User: A helical methionine of the target sits amid residues from both chains of this antibody Fv. The target is a NifU C-terminal domain-containing protein from Microbacterium.

Target: MQMMSSLIAEVDAALGGLRTALEAGGYGLSVDDVQPDGTVQLAVTAGSEACEECVMPDDMLVLMAERAISERGLALGGVQLRKDWPGK

Starting Fv: VH: EVQLLESGGGLVQPGGSLRLSCAASGFTIRRAYIGWVRQAPGKGLEWVSSIWVNFRLIYYADSVKGRFTISRDNSKNTLYLQMNSLRAEDTAVYYCAKGTEKRSSLYFDYWGQGTLVTVSS VL: DIQMTQSPSSLSASVGDRVTITCRASQYTRFGLNWYQQKPGKAPKLLIYSNSNLQSGVPSRFSGSGSGTDFTLTISSLQPEDFATYYCQQFDVFQLTFGQGTKVEIK

In silico complex, binder last:
């Protein structure tokens, strides 16, 4: 519990640059969870004014997140991405 | 019709500066992936820099980091490359190139004619 | 850093020949590989994107194949207008890398 919360915070910090880029396009990025096997669960959200088809492809987002996590020295299992477009 | 037109090339001494422009028409650069590819005389293609304009994501080849700055002016639909601290190995034809509006893969489907930069004493 | 190695560096072939150019990536290519044709004094022209998809307006004698690290551009029946240098290119979102080129000469 305590170790998982600290790891979520470390992953969140690692993703600061990607979050900033997505925010420039009108999207949000959050870390939902880091699973016991090291798999990182990410959510991308869109604001009401964001162009849903304008976000970069999922596999590019996954690569960018994996690279950012690895560059912080975190040896995690991988990244799973979901897009949360409520009301769209 | 998509068109890219480079300008601003010329002869410059080592250590000098030059600013390249790429005027785009037939699409808006505001949401484009667009950048610069160069080719030294008799040599192959070398990627220099790109920008994902919508996300303000800018990338540089290691050979130009700290010396070159890519930028754009969305209102003029124009991409720029500011080149500082120029070296002889920067001598090349510089192409402006864009990727597709729909991002399924990253490739350059439209290219300008290129502008020649010569760095020589 | 991903390096792209093309083979051969140059070749000569007759009109009508089947020509094969290979490209090897130093690492797995997640987003596939693209091929360009460049004629002397001209800008490059996209031929093949994402391994095997033919760009609009490119003759059907051009085809691409391969995945992962090993890729092939094939010209099924070489024509005089196919004299050019061919480049493979990959990207990993952060950088783009071209192969060194393969010069094709018509006998």
């Amino acid at each position: 519990m305590q170790m998982m919360s600290s790891l979520i915070a470390e992953v969140d910090a690692a993703l600061g640059g990607l979050r900033t880029a997505l925010e420039a396009g009108g999207y949000g990025l959050s870390v939902d969870d880091v699973q016991p096997d090291g798999t990182v669960q990410l959510a991308v959200t869109a604001g009401s004014e964001a162009c849903e088809e304008c976000v970069m492809p999922d596999d590019m987002l996954v690569l960018m997140a994996e690279r950012a996590i690895s560059e912080r020295g975190l040896a995690l299992g991988g990244v799973q991405l979901r897009k949360d477009w409520p009301g769209k | 019709e998509v068109q890219l037109l480079e300008s601003g090339g010329g002869l410059v001494q080592p250590g000098g500066s030059l600013r390249l422009s790429c005027a785009a028409s037939g699409f808006t650069i505001r949401r484009a992936y667009i950048g610069w590819v160069r080719q030294a005389p008799g040599k192959g293609l070398e990627w220099v820099s790109s920008i994902w304009v919508n996300f303000r994501l800018i990338y540089y080849a290691d050979s130009v980091k700290g010396r070159f700055t890519i930028s754009r002016d969305n209102s003029k639909n124009t991409l720029y490359l500011q080149m500082n601290s120029l070296r002889a190995e920067d001598t090349a034809v510089y192409y402006c190139a864009k990727g597709t509006e729909k991002r399924s893969s990253l490739y350059f489907d439209y290219w300008g004619q290129g502008t020649l930069v010569t760095v020589s004493s | 850093d991903i390096q792209m190695t093309q083979s051969p560096s140059s070749l000569s072939a007759s009109v009508g020949d089947r020509v094969t150019i290979t490209c090897r990536a130093s690492q797995y290519t997640r987003f596939g590989l693209n091929w360009y044709q460049q004629k002397p004094g001209k800008a490059p022209k996209l031929l093949i994107y994402s391994n095997s998809n033919l760009q609009s307006g490119v003759p059907s004698r051009f085809s691409g194949s391969g995945s992962g690290t090993d890729f092939t551009l094939t010209i099924s029946s070489l024509q005089p207008e196919d004299f050019a240098t061919y480049y493979c290119q990959q990207f990993d979102v952060f950088q783009l890398t071209f192969g060194q080129g393969t010069k094709v000469e018509i006998k």

Expert: That is M60. All structures and binding effects here come from computed models, not measurements. HC and LC mark the antibody's heavy and light chains, each numbered sequentially.

User: What about LC V to P at position 93, in CDR-L3, against target M60, L63 and M64?

Expert: It is predicted to be neutral, so the start remains the current lead. Proline, also compact and nonpolar, keeps all three contacts, and HC R103 gains a backbone hydrogen bond to target E53.

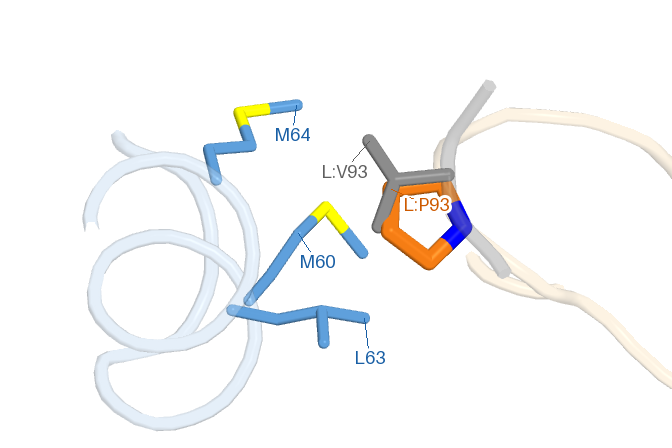
LC position 93, V (gray) to P (orange), with target M60, L63 and M64 (blue). Dashes in these pictures mark polar contacts in a single prediction; the discussion ignores those that don't recur across predictions.

User: In CDR-L1, LC R30 touches target L63 and pairs with E66, while LC F31 covers D59, M60 and L63. What of R to N at 30 with F to Y at 31?

Expert: Together they are predicted to destabilize the complex greatly. No reliable pose emerges; losing the salt bridge or adding a hydroxyl could be responsible.

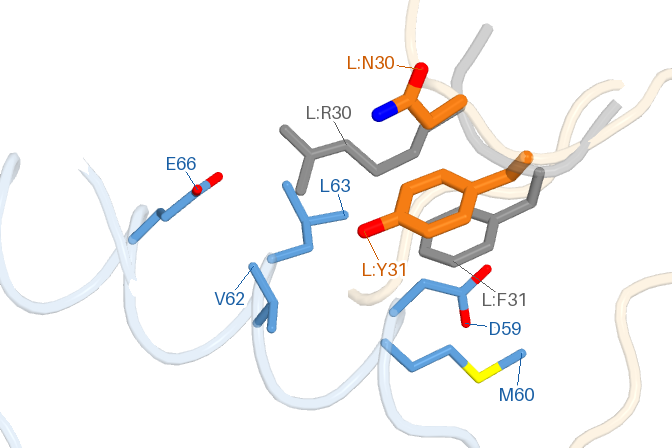
LC R to N at 30 and F to Y at 31, with target D59, M60, L63 and E66.

User: HC R to V at 56, with LC D to Y at 92? The arginine contacts target A24; the aspartate grazes L63 and R67.

Expert: The modelled interaction gets much weaker. With the placement uncertain, neither substitution can be singled out.

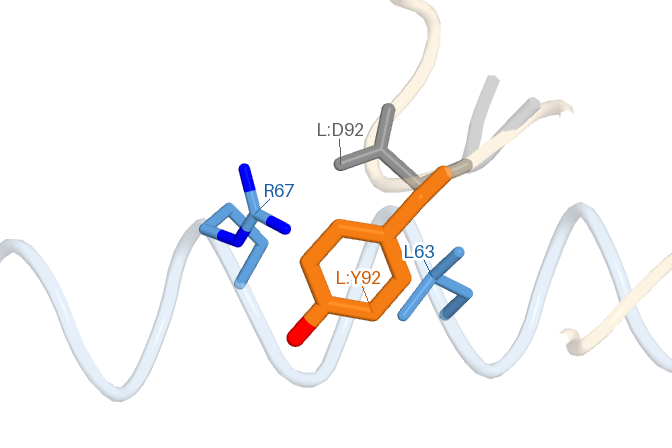
LC D to Y at 92, with target L63 and R67.

User: HC F55, in CDR-H2, touches target A21, L22, G25, Y27, V55 and M56. Suppose F to I there, plus LC R to Q at 30?

Expert: This variant is predicted to impair binding severely. Its geometry is unresolved, but it gives up both a broad ring and the charge facing E66.

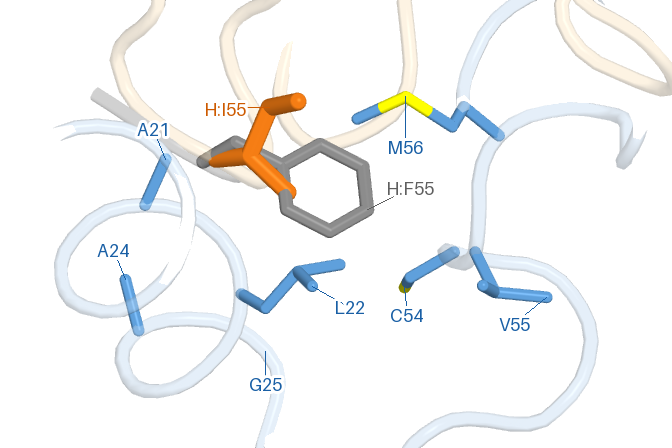
HC F to I at 55, with target A21, L22, G25 and M56.

User: HC W to S at 52, which rests on target M56 and M60, with LC D to L at 92?

Expert: The pair is predicted to be strongly deleterious, with no dependable pose. Serine probably cannot cover the methionines, though the leucine may also matter.

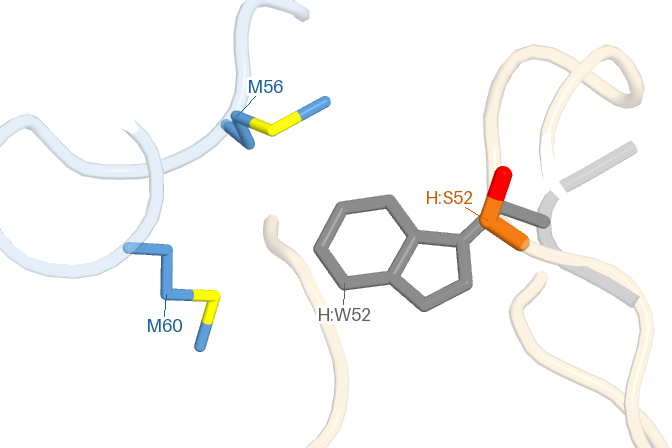
HC W to S at 52, with target M56 and M60.

User: HC R to F at 103, in CDR-H3, which only brushes target P57 and M60?

Expert: The modelled interaction gets far weaker and the pose becomes uncertain. Such light contacts do not explain why.

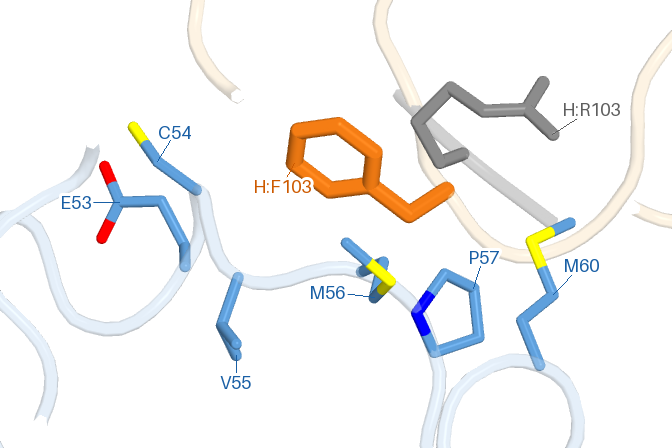
HC R to F at 103, with target E53, P57 and M60.

User: LC F to K at 31 with V to I at 93, both bordering target M60 and L63?

Expert: They are predicted to destabilize the complex markedly. No clear arrangement emerges, and this variant cannot separate added charge from added bulk.

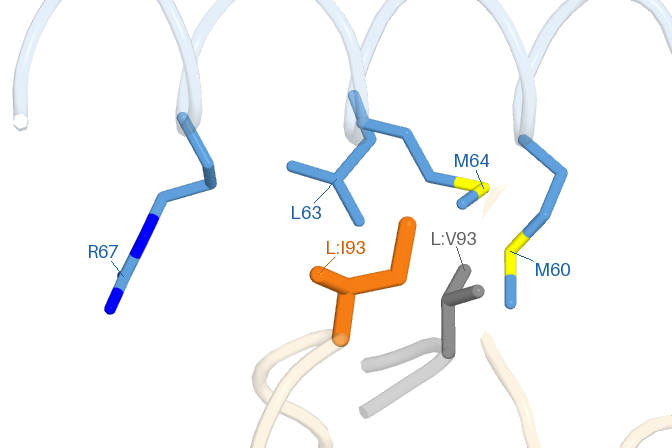
LC V to I at 93, with target M60, L63 and M64.

User: And LC F to K at 31 alone?

Expert: That too is predicted to be strongly deleterious, without a trustworthy pose, so the previous loss need not involve isoleucine. Despite nearby target D59, the spot seems to need nonpolar packing.

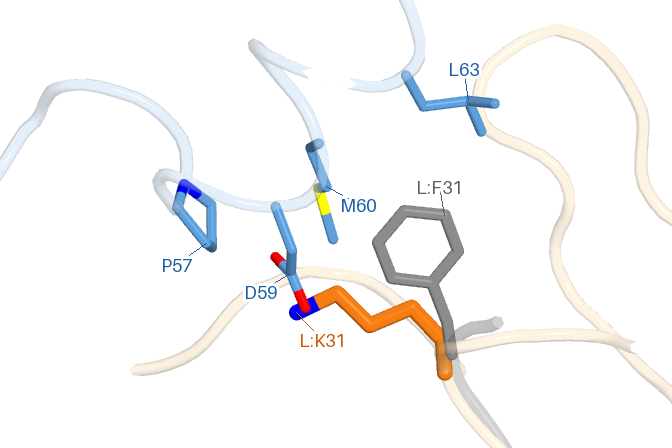
LC F to K at 31, with target D59, M60 and L63.

User: HC L to V at 57, which touches target A21 and M64?

Expert: It is predicted to impair binding. The placement is doubtful, but valine may be too short to span both.

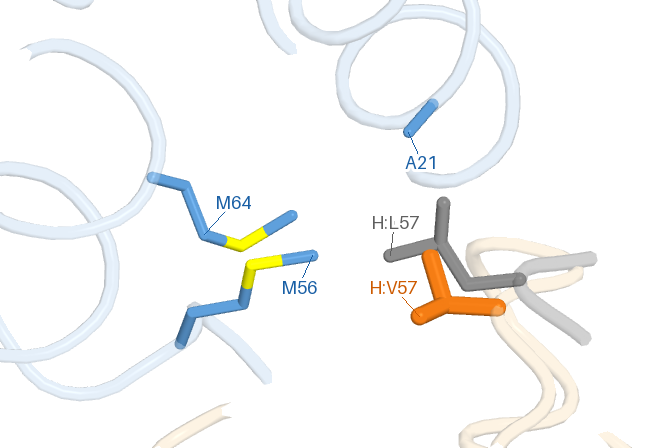
HC L to V at 57, with target A21 and M64.

User: HC F to I at 55 by itself, on the patch from target A21 to M56?

Expert: The modelled interaction gets weaker. Isoleucine keeps A21, L22 and Y27 but loses G25, V55 and M56, and HC R56 leaves A24. The flat ring apparently covers more surface.

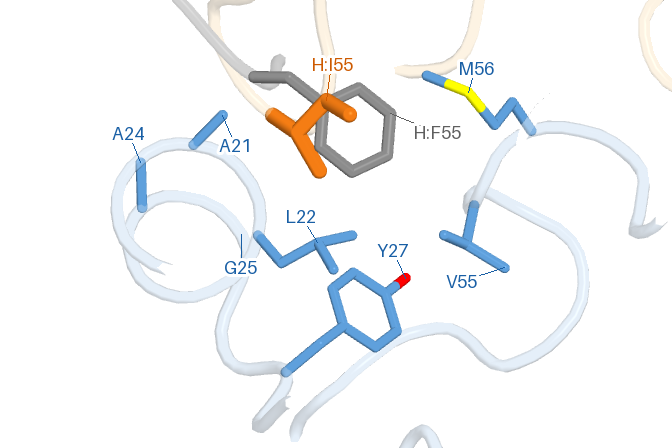
HC F to I at 55, with target A21, L22, Y27 and M56.

User: That substitution plus HC N to H at 54, which skims target A24, G25 and C54?

Expert: This is predicted to impair binding severely, with no settled pose. The loss exceeds isoleucine's alone, suggesting histidine fits poorly beside it.

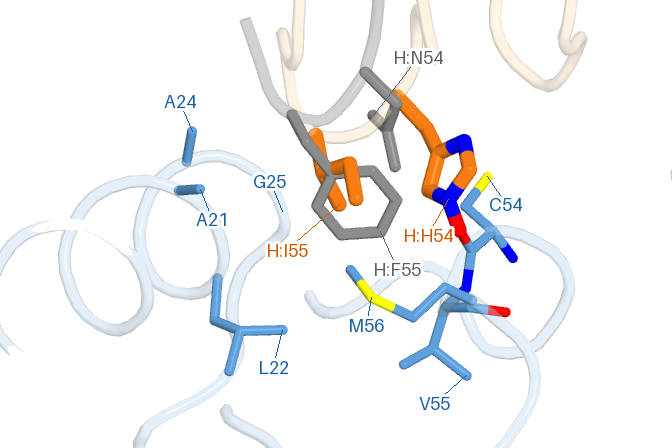
HC F to I at 55 and N to H at 54, with target A24, G25 and C54.

User: HC N to V at 54, with HC E to Y at 101, a CDR-H3 residue lacking steady target contact?

Expert: The pair is predicted to stabilize the complex and becomes the current lead. HC V54 packs against target C54, HC Y101 lies on P57, and both Y101 and HC S104 hydrogen-bond to D59. These gains apparently outweigh HC W52 losing M56 and HC F55 losing L22 and G25.

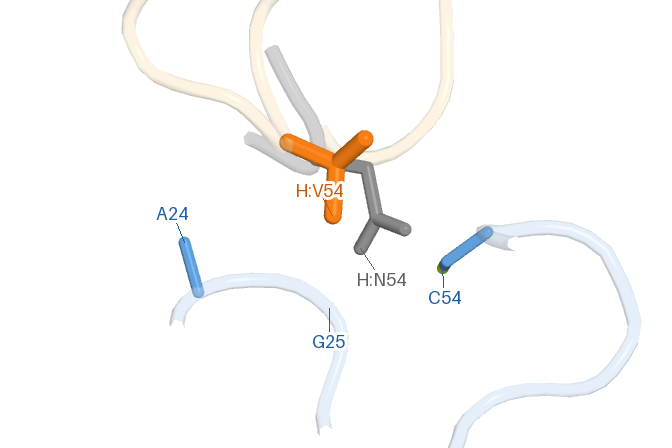
HC N to V at 54, with target A24, G25 and C54.

User: LC F to W at 31, over target D59, M60 and L63?

Expert: It is predicted to be highly deleterious. Tryptophan keeps M60 and L63, but its D59 packing passes to HC Y101, and LC V93 and F94 lose L63. The larger ring may displace its neighbours.

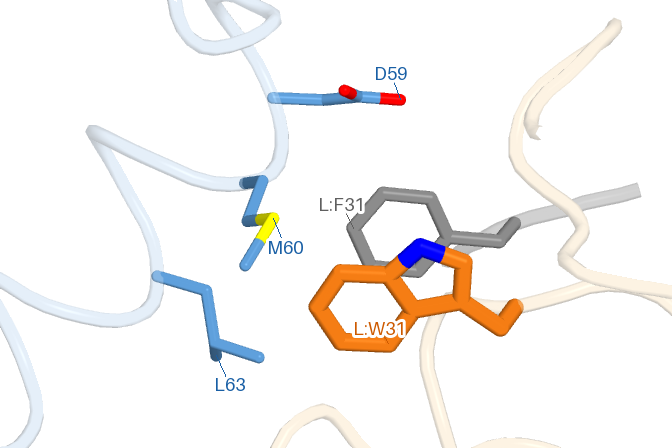
LC F to W at 31, with target D59, M60 and L63.

User: HC Y to E at 101, reverting the residue on target P57 and D59?

Expert: The modelled interaction gets weaker. Glutamate merely grazes E53, although HC W52 and F55 recover their lost contacts. Tyrosine therefore seems to contribute in its own right, suiting this acidic region better than another negative charge.

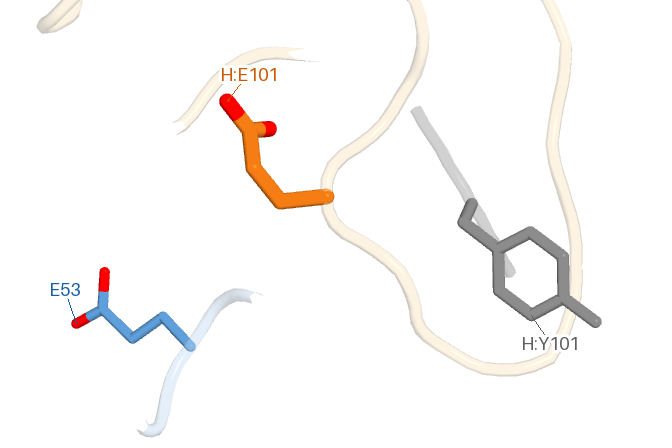
HC Y to E at 101, with target E53.

User: HC F to R at 55 with HC S to W at 104? The phenylalanine now touches target A21, C54 and M56; the serine bonds to D59.

Expert: This variant is predicted to destabilize the complex. Arginine lies along C54 to P57 and hydrogen-bonds to the E53 and V55 backbone, while HC R30 and V54 gain E53. But tryptophan only packs against D59, and both HC R55 and L57 miss A21. Either loss could matter.

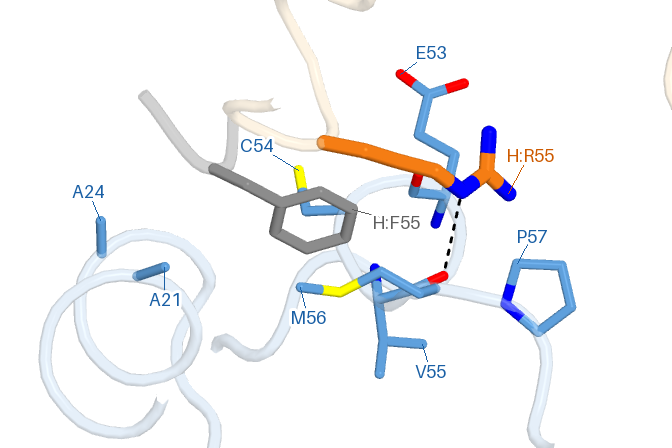
HC F to R at 55, with target A21, E53, V55 and M56.

User: LC D to L at 92, barely reaching target L63, with LC F to R at 94, which covers L63, M64 and R67?

Expert: They are predicted to impair binding. Leucine contacts L63 and R67, adding a backbone hydrogen bond to the latter. Arginine pairs with E71 but loses L63 and M64 and sits close to positive R67, a plausible cost.

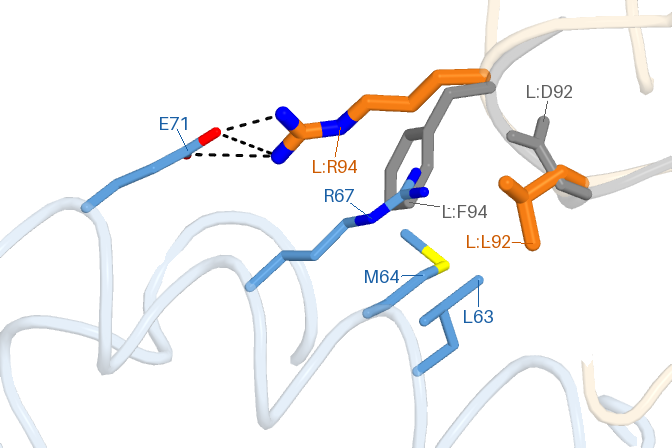
LC D to L at 92 and F to R at 94, with target L63, M64, R67 and E71.

User: LC V to N at 93, against target M60, L63 and M64?

Expert: The modelled interaction gets much weaker. Asparagine only brushes L63 and R67. Since proline is tolerated, polarity is the likely problem.

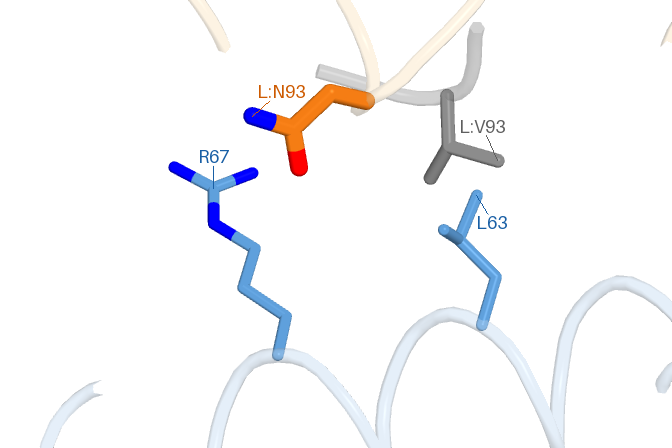
LC V to N at 93, with target L63 and R67.

User: HC R to K at 31, in CDR-H1, touching target C54?

Expert: It is predicted to improve binding and is carried forward. Lysine keeps C54 and adds packing and a salt bridge with E53, while HC W52 regains M56 and HC F55 regains L22 and G25. The charge is unchanged, so its slimmer tip may fit better.

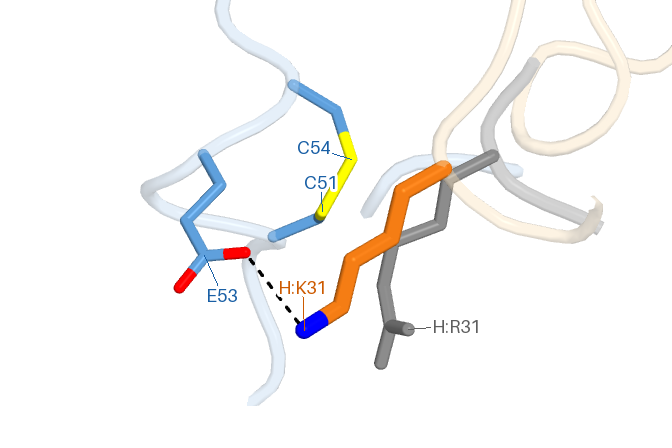
HC R to K at 31, with target C51, E53 and C54.

User: Which design is best overall?

Expert: That last variant, with HC K31, V54 and Y101. It is predicted to improve binding greatly over the start, with a confidently modelled interface.

Final Fv: VH: EVQLLESGGGLVQPGGSLRLSCAASGFTIRKAYIGWVRQAPGKGLEWVSSIWVVFRLIYYADSVKGRFTISRDNSKNTLYLQMNSLRAEDTAVYYCAKGTYKRSSLYFDYWGQGTLVTVSS VL: DIQMTQSPSSLSASVGDRVTITCRASQYTRFGLNWYQQKPGKAPKLLIYSNSNLQSGVPSRFSGSGSGTDFTLTISSLQPEDFATYYCQQFDVFQLTFGQGTKVEIK

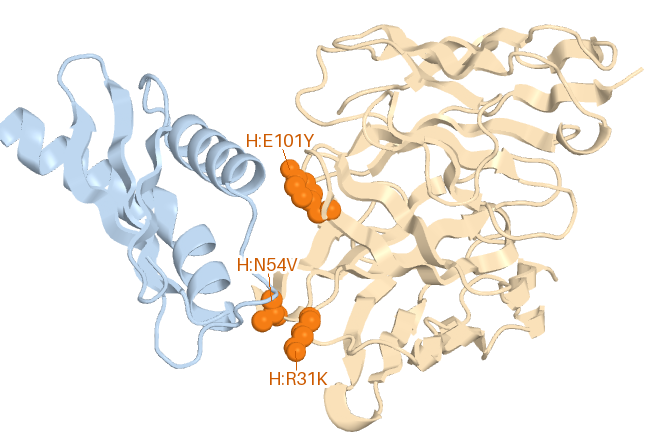
The final complex, target pale blue and binder pale orange, with substituted side chains as orange spheres.

User: What does this target want from a binder?

Expert: The predictions favor closely fitted nonpolar side chains around target M56, M60, L63 and M64: aromatics at HC 52 and LC 91 and 94, phenylalanine at LC 31, and valine or proline at LC 93. HC F55 and L57 cover the patch around target A21, and HC V54 meets C54.

At the acidic edges, they favor HC K31 for E53 and HC Y101 for D59, with HC S104 also bonding to D59 and LC R30 pairing with E66. They disfavor charge or extra bulk at LC 31, a polar residue at LC 93, smaller side chains at HC 55 and 57, glutamate at HC 101 and phenylalanine at HC 103.